Substitutions in a minibinder against the archaeal protein Mpt1_c12220

The target was the archaeal UPF0201 protein Mpt1_c12220, or possibly one domain of it.

Target sequence: MVSVQITCPVYPSEDPEKVKDAILNIFPGASLETDDRWIRGEADTDKFYKLIRKQKILDSTRSMMFKGARGGRITLHLNKQVAVVGKISFTEPRTILGTITVTIECDDPEVLIDSIAPRTVDGEEV

The 68-residue starting binder: MRRRRRRRRYGAAALRALEEGRREFLKALRALLDIIADEETSPETKRLAIEAIRELIGLYREFVRELQ

Computed backbone of the complex, before any changes:
Amino acid sequence: MVSVQITCPVYPSEDPEKVKDAILNIFPGASLETDDRWIRGEADTDKFYKLIRKQKILDSTRSMMFKGARGGRITLHLNKQVAVVGKISFTEPRTILGTITVTIECDDPEVLIDSIAPRTVDGEEV
Amino acid sequence: MRRRRRRRRYGAAALRALEEGRREFLKALRALLDIIADEETSPETKRLAIEAIRELIGLYREFVRELQ
Repeated sequence: MVSVQITCPVYPSEDPEKVKDAILNIFPGASLETDDRWIRGEADTDKFYKLIRKQKILDSTRSMMFKGARGGRITLHLNKQVAVVGKISFTEPRTILGTITVTIECDDPEVLIDSIAPRTVDGEEV
Repeated sequence: MRRRRRRRRYGAAALRALEEGRREFLKALRALLDIIADEETSPETKRLAIEAIRELIGLYREFVRELQ
């Protein structure tokens, strides 16, 4: 069983609706609520899966997923300004610009990572 | 006994935060500029990327201001 949670801060200079739209560009099925300058919700990985292939960032995604794995949880951080244009850009966990935080809970992170972001050779899935 | 550090009580930590912030800003800016330069990017997406750059600059200026 895989569950995906989204959290993202909305800074005073940001429009909450634009931040939601940026998240929906990557996670279009997400159910998002805004609460006191934070957006939170549940999502799936369907479009995320497709975008990392289209952008040819499987190796980077795999590396980030392993780096963010703790027990049965994988945490990823995406730049929300780049998400505005429907693209994925990973950022550091402690970003000062605010990020889309994606928390994936699963039984076996290695199996899930291999499923979403398998190893590649010269950009080809193996 | 007097405080020696009137405006810089966070020296090395503040410098690291500034370095990290600059790196994150430039990475995001480069990604958005690459999108604008890409011939396959639609005019609507280019407009959104330009607006995203404006927002990014605003956030970065606020971050730098708060470290002073």

The site on the target combined helical residues (Lys18, Gln81, Val82, Val84, Val85) with loops that included Tyr11 to Glu14, Asn79, Lys87 and Arg94 to Leu97. The binder faced it with two helices. Every structure and every effect on binding described here was computed, and none was measured. Each round made substitutions in the parent sequence, the best binder up to that point, and was compared with it.

1. E24K, E51Q and E55D together made a poorer predicted binder. Binder Glu24 had rested against target Thr95 and Leu97, Glu51 had formed a salt bridge with target Lys18, and Glu55 had no stable partner. The variant could not be placed reliably on the target. Removing the charge that paired with Lys18 may have hurt, but no single substitution could be blamed.

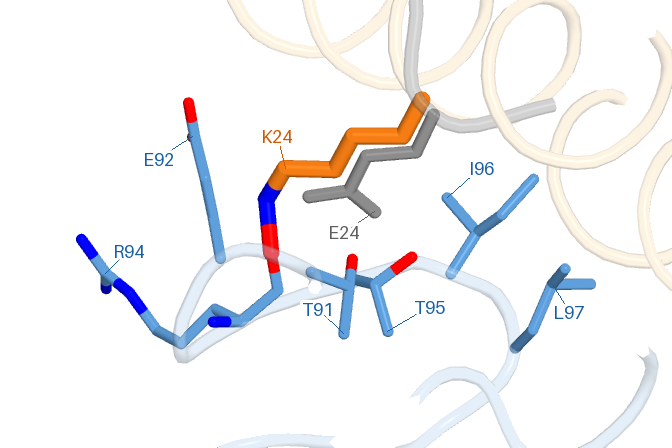
E24K near target Thr95, Ile96 and Leu97, with the old side chain gray, the new one orange and target residues blue. These views use one predicted model apiece and draw its polar contacts as dashes; the text counts only contacts that most of the models share.

2. With E24M, F25M and L59W, computed binding went down. Binder Phe25 had only grazed target Leu97, while Leu59 had lain against target Tyr11 and Glu14. Again the position of the binder was uncertain, so crowding by tryptophan or the loss of Glu24 could only be suspected.

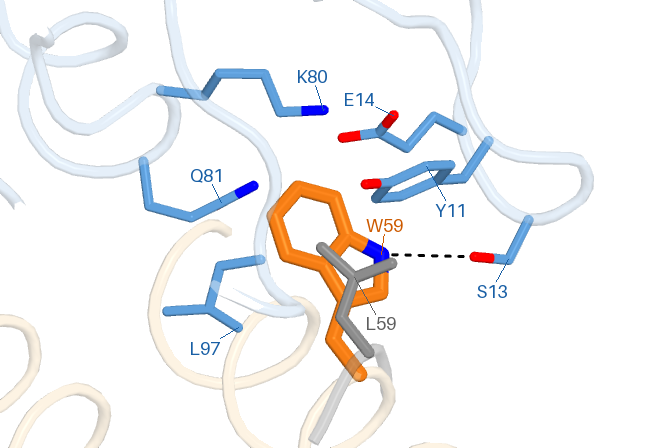
L59W near target Tyr11, Glu14 and Gln81.

3. A28F gave a large predicted gain. The small alanine on helix 1 had hardly reached target Asn79 and Val82, whereas phenylalanine packed against Asn79, Thr91 and Leu97. Binder Glu24 also gained contact with target Ile96 and a hydrogen bond to the Leu97 backbone, and Glu55 paired with target Lys18. Filling an empty space probably helped seat both helices. A28F entered the parent sequence.

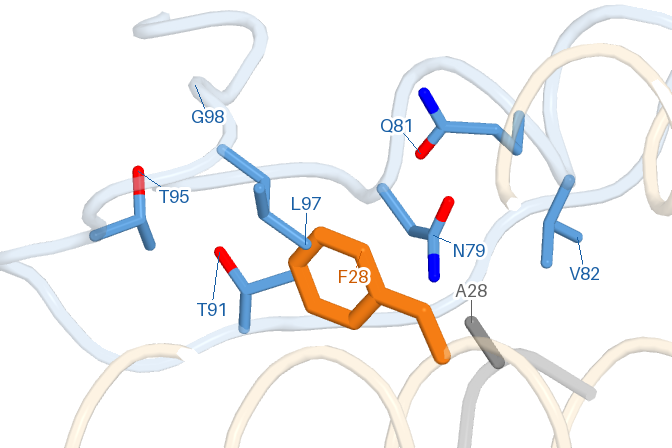
A28F among target Asn79, Thr91 and Leu97.

4. The combination F28N, L59V and F63L was predicted to be strongly deleterious. Asn28 traded the ring's packing for a hydrogen bond to target Asn79. Val59 kept target Tyr11 and Glu14, but Leu63 held only Ile96, where phenylalanine had also reached Leu97. Binder Glu62 lost its contacts with target Pro12 and Ser13. Shrinking three side chains at once plausibly loosened the fit.

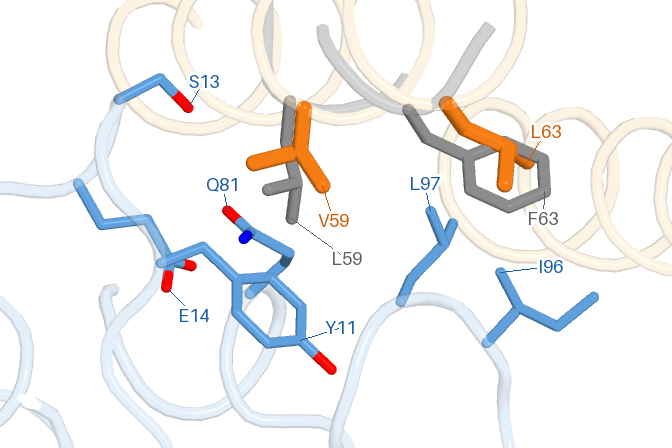
L59V and F63L near target Tyr11, Glu14, Ile96 and Leu97.

5. Computed binding went up with A17M. Both the old and new side chains on helix 1 only brushed target Ile96, so the contacts did not explain the gain, although a long, flexible nonpolar residue is a reasonable neighbour for isoleucine. Met17 was carried forward.

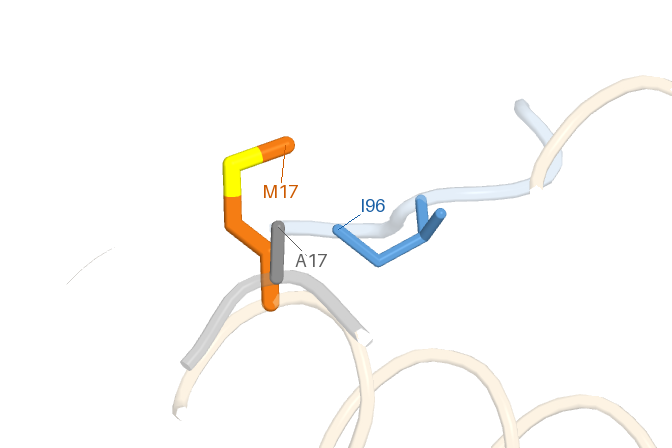
A17M beside target Ile96.

6. I35V produced a predicted loss. Isoleucine on helix 1 had packed against target Lys87, and valine touched both Lys87 and Val85. An extra neighbour need not mean tighter packing, and the shorter side chain may have covered the nonpolar stem of the lysine less well.

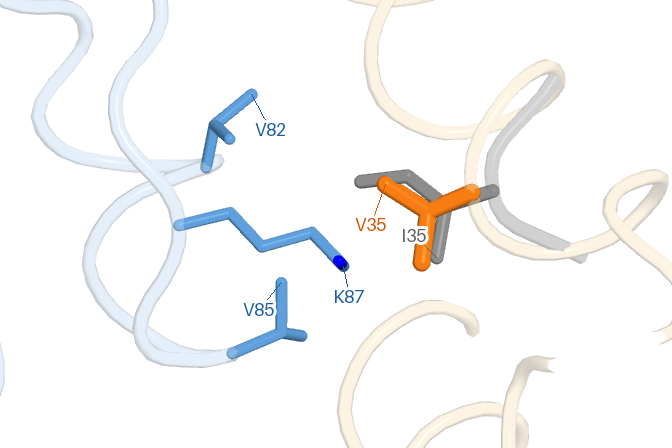
I35V near target Val85 and Lys87.

7. L26E, E55D and V64L jointly yielded a better predicted binder. Positions 26 and 64 had no lasting target contact before or after, and Asp55 on helix 2 kept the salt bridge that glutamate had made with target Lys18. The contacts left the gain unexplained, and none of the substitutions was tested alone. All three joined the parent sequence.

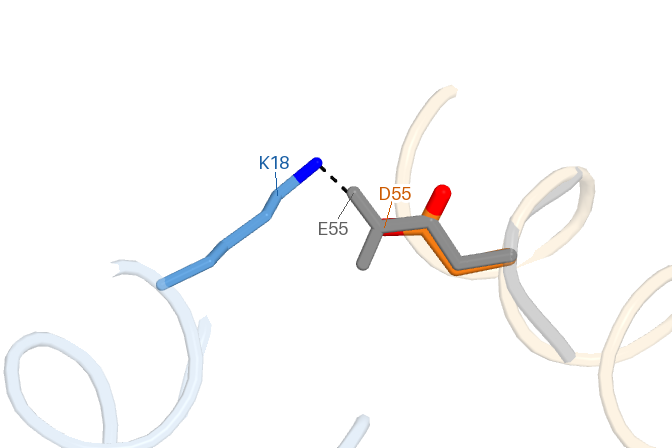
E55D beside target Lys18.

8. Pairing E20Q with F28T was predicted to be beneficial. Binder Glu20 had only skimmed target Ile96; glutamine packed against it and hydrogen-bonded to the Arg94 backbone. Unlike glutamate, its amide can donate a hydrogen bond. Thr28 gave up the ring's contacts with target Thr91 and Leu97, but hydrogen-bonded to Asn79 and packed against Gln81. Asparagine had also bonded to Asn79 in round 4, so that bond did not guarantee a gain. Both substitutions were kept, with their separate contributions unknown.

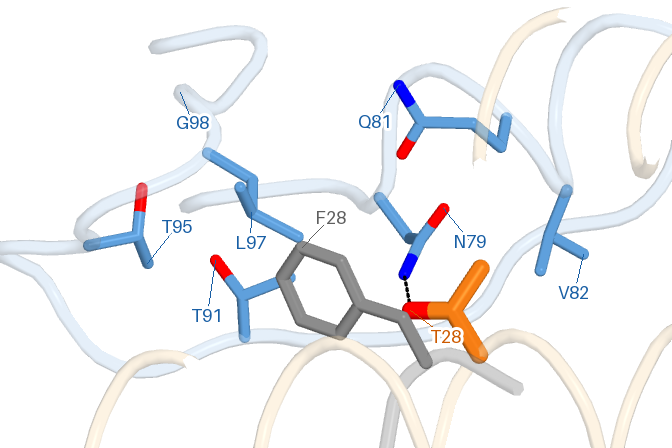
F28T near target Asn79, Gln81, Thr91 and Leu97.

9. E66R was predicted to be neutral. Glutamate near the end of helix 2 had no regular partner, and arginine made only glancing contact with target Pro12. Charge seemed to matter little at this edge, and the parent sequence stood.

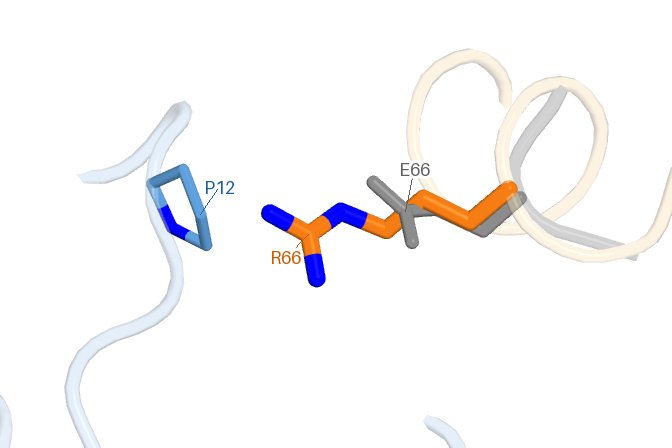
E66R near target Pro12.

10. Computed binding fell steeply with L59Y. Leucine on helix 2 had nestled among target Tyr11, Glu14 and Leu97, whereas tyrosine lay against Ser13, Glu14 and Gln81. Binder Leu32 moved from target Gln81 to Val85, Leu56 lost Gln81, and Thr45 lost Val85. These scattered changes suggested that the ring did not fit the leucine's space and shifted the binder.

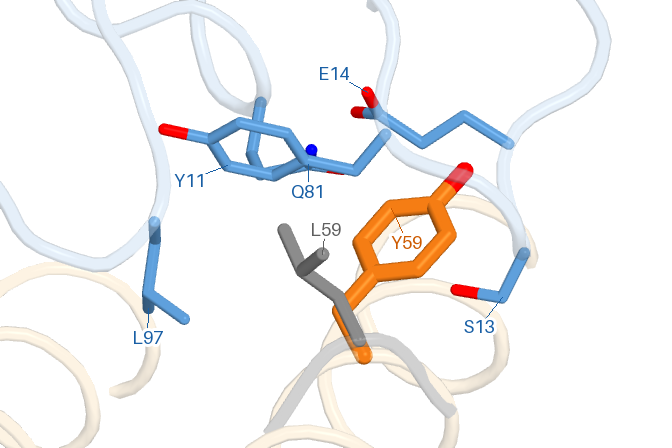
L59Y among target Tyr11, Ser13, Glu14, Gln81 and Leu97.

11. I35W gave a poorer predicted binder. Tryptophan packed against target Lys87 as isoleucine had, while binder Leu32 exchanged target Gln81 for Val85. The extra bulk found no new partner. With valine also unfavorable, position 35 appeared to prefer an intermediate size.

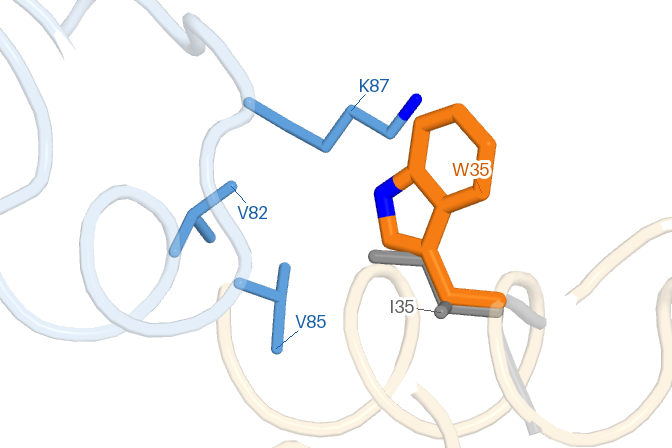
I35W near target Val85 and Lys87.

12. M17K with E51D left computed binding about the same. Methionine, which by now packed against target Ile96, gave way to a lysine that did likewise, presumably through its hydrocarbon chain. Asp51 preserved the salt bridge to target Lys18. Both interactions survived, but neither substitution was adopted.

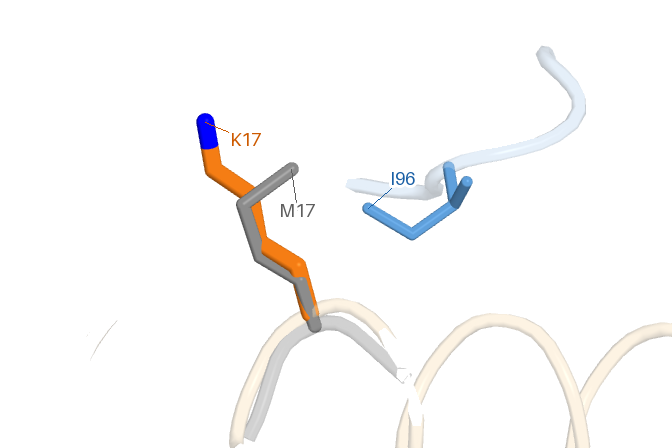
M17K beside target Ile96.

13. L56I caused a large predicted loss. Isoleucine on helix 2 kept leucine's contact with target Gln81 and added Leu97, but binder Leu32 lost Gln81 and Glu62 lost its packing against target Ser13. The two side chains are equal in size, so shape was the likely cause: isoleucine branches closer to the backbone, which can disturb close packing and suits a helix less well.

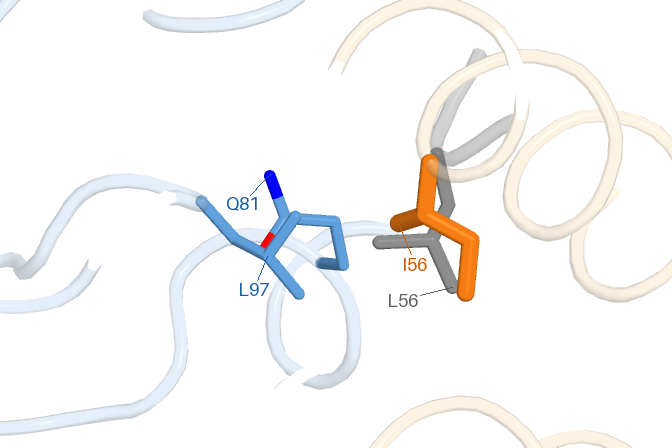
L56I near target Gln81 and Leu97.

14. L59T was predicted to be deleterious. Threonine stayed against target Tyr11 and hydrogen-bonded to Ser13 and Glu14, but no longer reached Leu97, and binder Glu62 stopped packing against Ser13. The new hydrogen bonds apparently did not repay the lost nonpolar contact, perhaps because such polar groups can bond equally well to water.

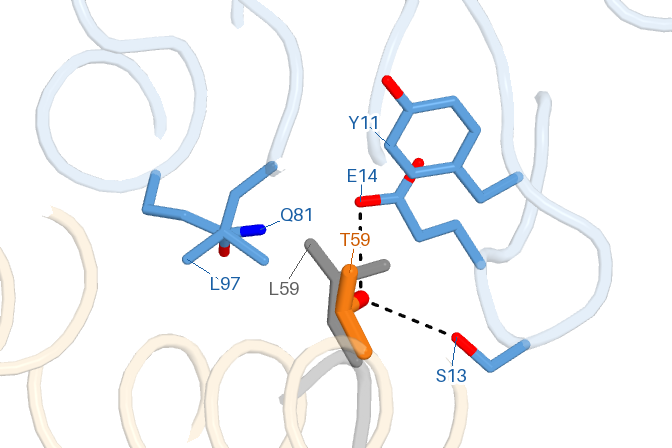
L59T among target Tyr11, Ser13, Glu14 and Leu97.

15. A12P, G58A and E66R brought neither a predicted gain nor a loss. Binder position 12 still had no steady partner, alanine at 58 grazed target Ser13 as glycine had, and Arg66 packed against target Pro12. Binder Leu32 lost target Gln81 at no evident net cost, so that change was a weak explanation for the earlier losses. The parent sequence was retained.

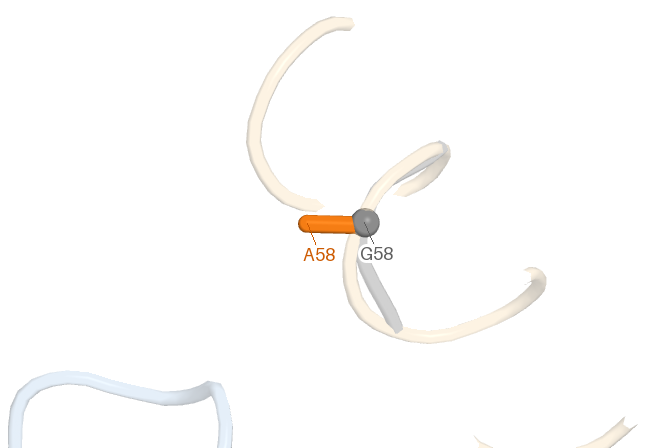
G58A, with no target residue close enough to be drawn.

16. Computed binding was essentially unchanged by R3Y. Neither side chain, in the binder's N-terminal loop, engaged the target consistently. Binder Leu32 again left target Gln81, suggesting that this contact was marginal. The substitution was not kept.

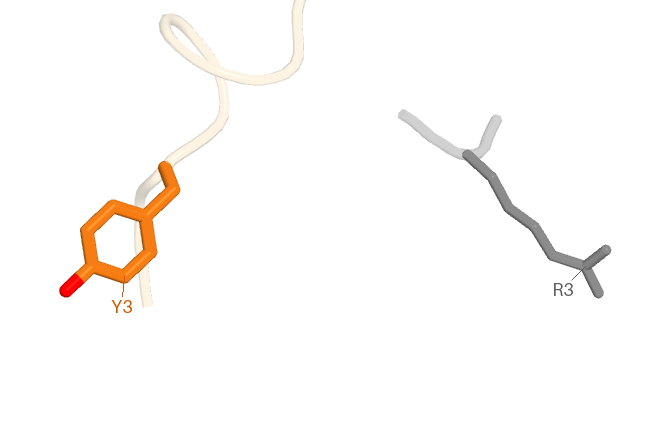
R3Y, with the old binder laid onto the new pose and no target residue close enough to be drawn.

17. Together, A31M, I35V and G58A were neutral for predicted binding. Met31 on helix 1 packed against target Val82 and Ser89, where alanine had just brushed Val82. Val35 added target Val85 to Lys87, Ala58 remained at the fringe of Ser13, and binder Leu32 switched from Gln81 to Val85. Since I35V alone had been a predicted loss in an earlier parent sequence, Met31 may have compensated, but this was not isolated. None was carried forward.

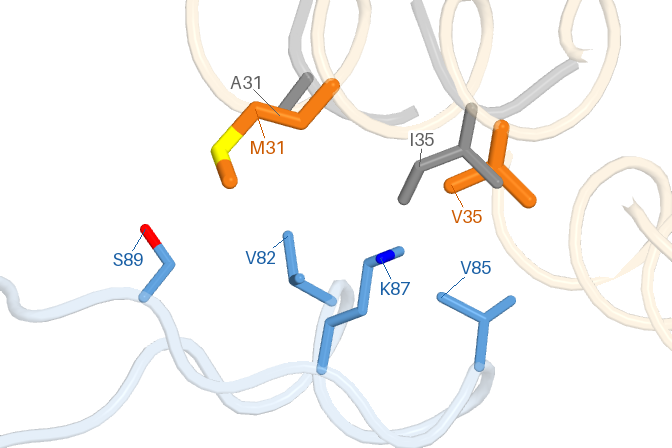
I35V and A31M near target Val82, Val85, Lys87 and Ser89.

18. With G21F and I35Y, computed binding went down. Phe21 on helix 1 packed against target Ile96 and Leu97, which glycine had scarcely touched, and Tyr35 added target Val85 to Lys87. However, binder Met17 lost Ile96, while Leu32 and Leu56 left Gln81 for Val85 and Leu97, respectively. Either ring may have displaced contacts that already fitted well.

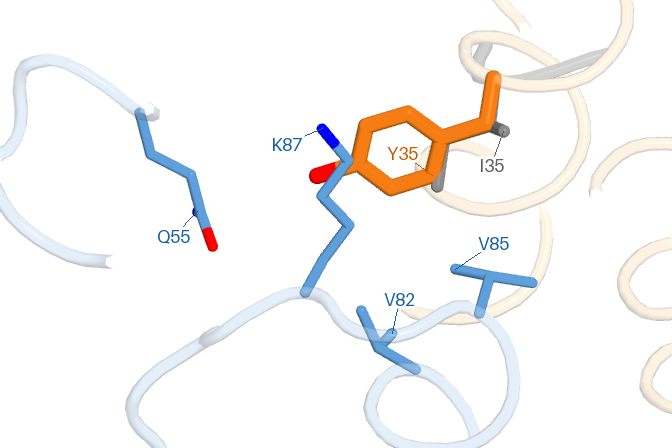
I35Y near target Val82, Val85 and Lys87.

The best design was the parent sequence established in round 8. It carried A17M, E20Q, L26E, A28T, E55D and V64L, was a far better predicted binder than the start, and had a confidently modelled interface.

Final sequence: MRRRRRRRRYGAAALRMLEQGRREFEKTLRALLDIIADEETSPETKRLAIEAIRDLIGLYREFLRELQ

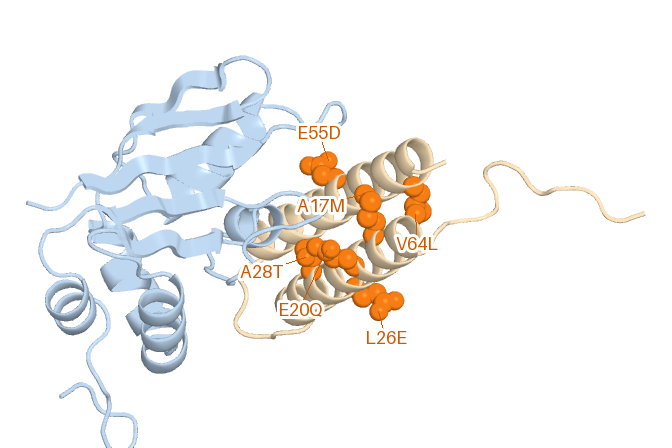
The final complex, with the target pale blue, the binder pale orange and side chains that differ from the start as orange spheres.

On helix 1, the predictions favored covering the target's Arg94 to Leu97 loop with a long side chain at 17 and backbone hydrogen bonds from Gln20 and Glu24. Position 28, facing target Asn79, did much better with phenylalanine than alanine, and took threonine when accompanied by Gln20. Isoleucine was the preferred residue at 35, against target Lys87.

On helix 2, they favored leucine at 56 against target Gln81, and leucine at 59 among target Tyr11, Glu14 and Leu97. The best design also kept acidic residues at 51 and 55 for target Lys18, Glu62 at target Pro12 and Ser13, and Phe63 on target Ile96, though their individual importance was not tested. The predictions argued against isoleucine at 56, aromatic or small side chains at 59, and large rings at 35, while substitutions at peripheral positions such as 3 and 66 offered little.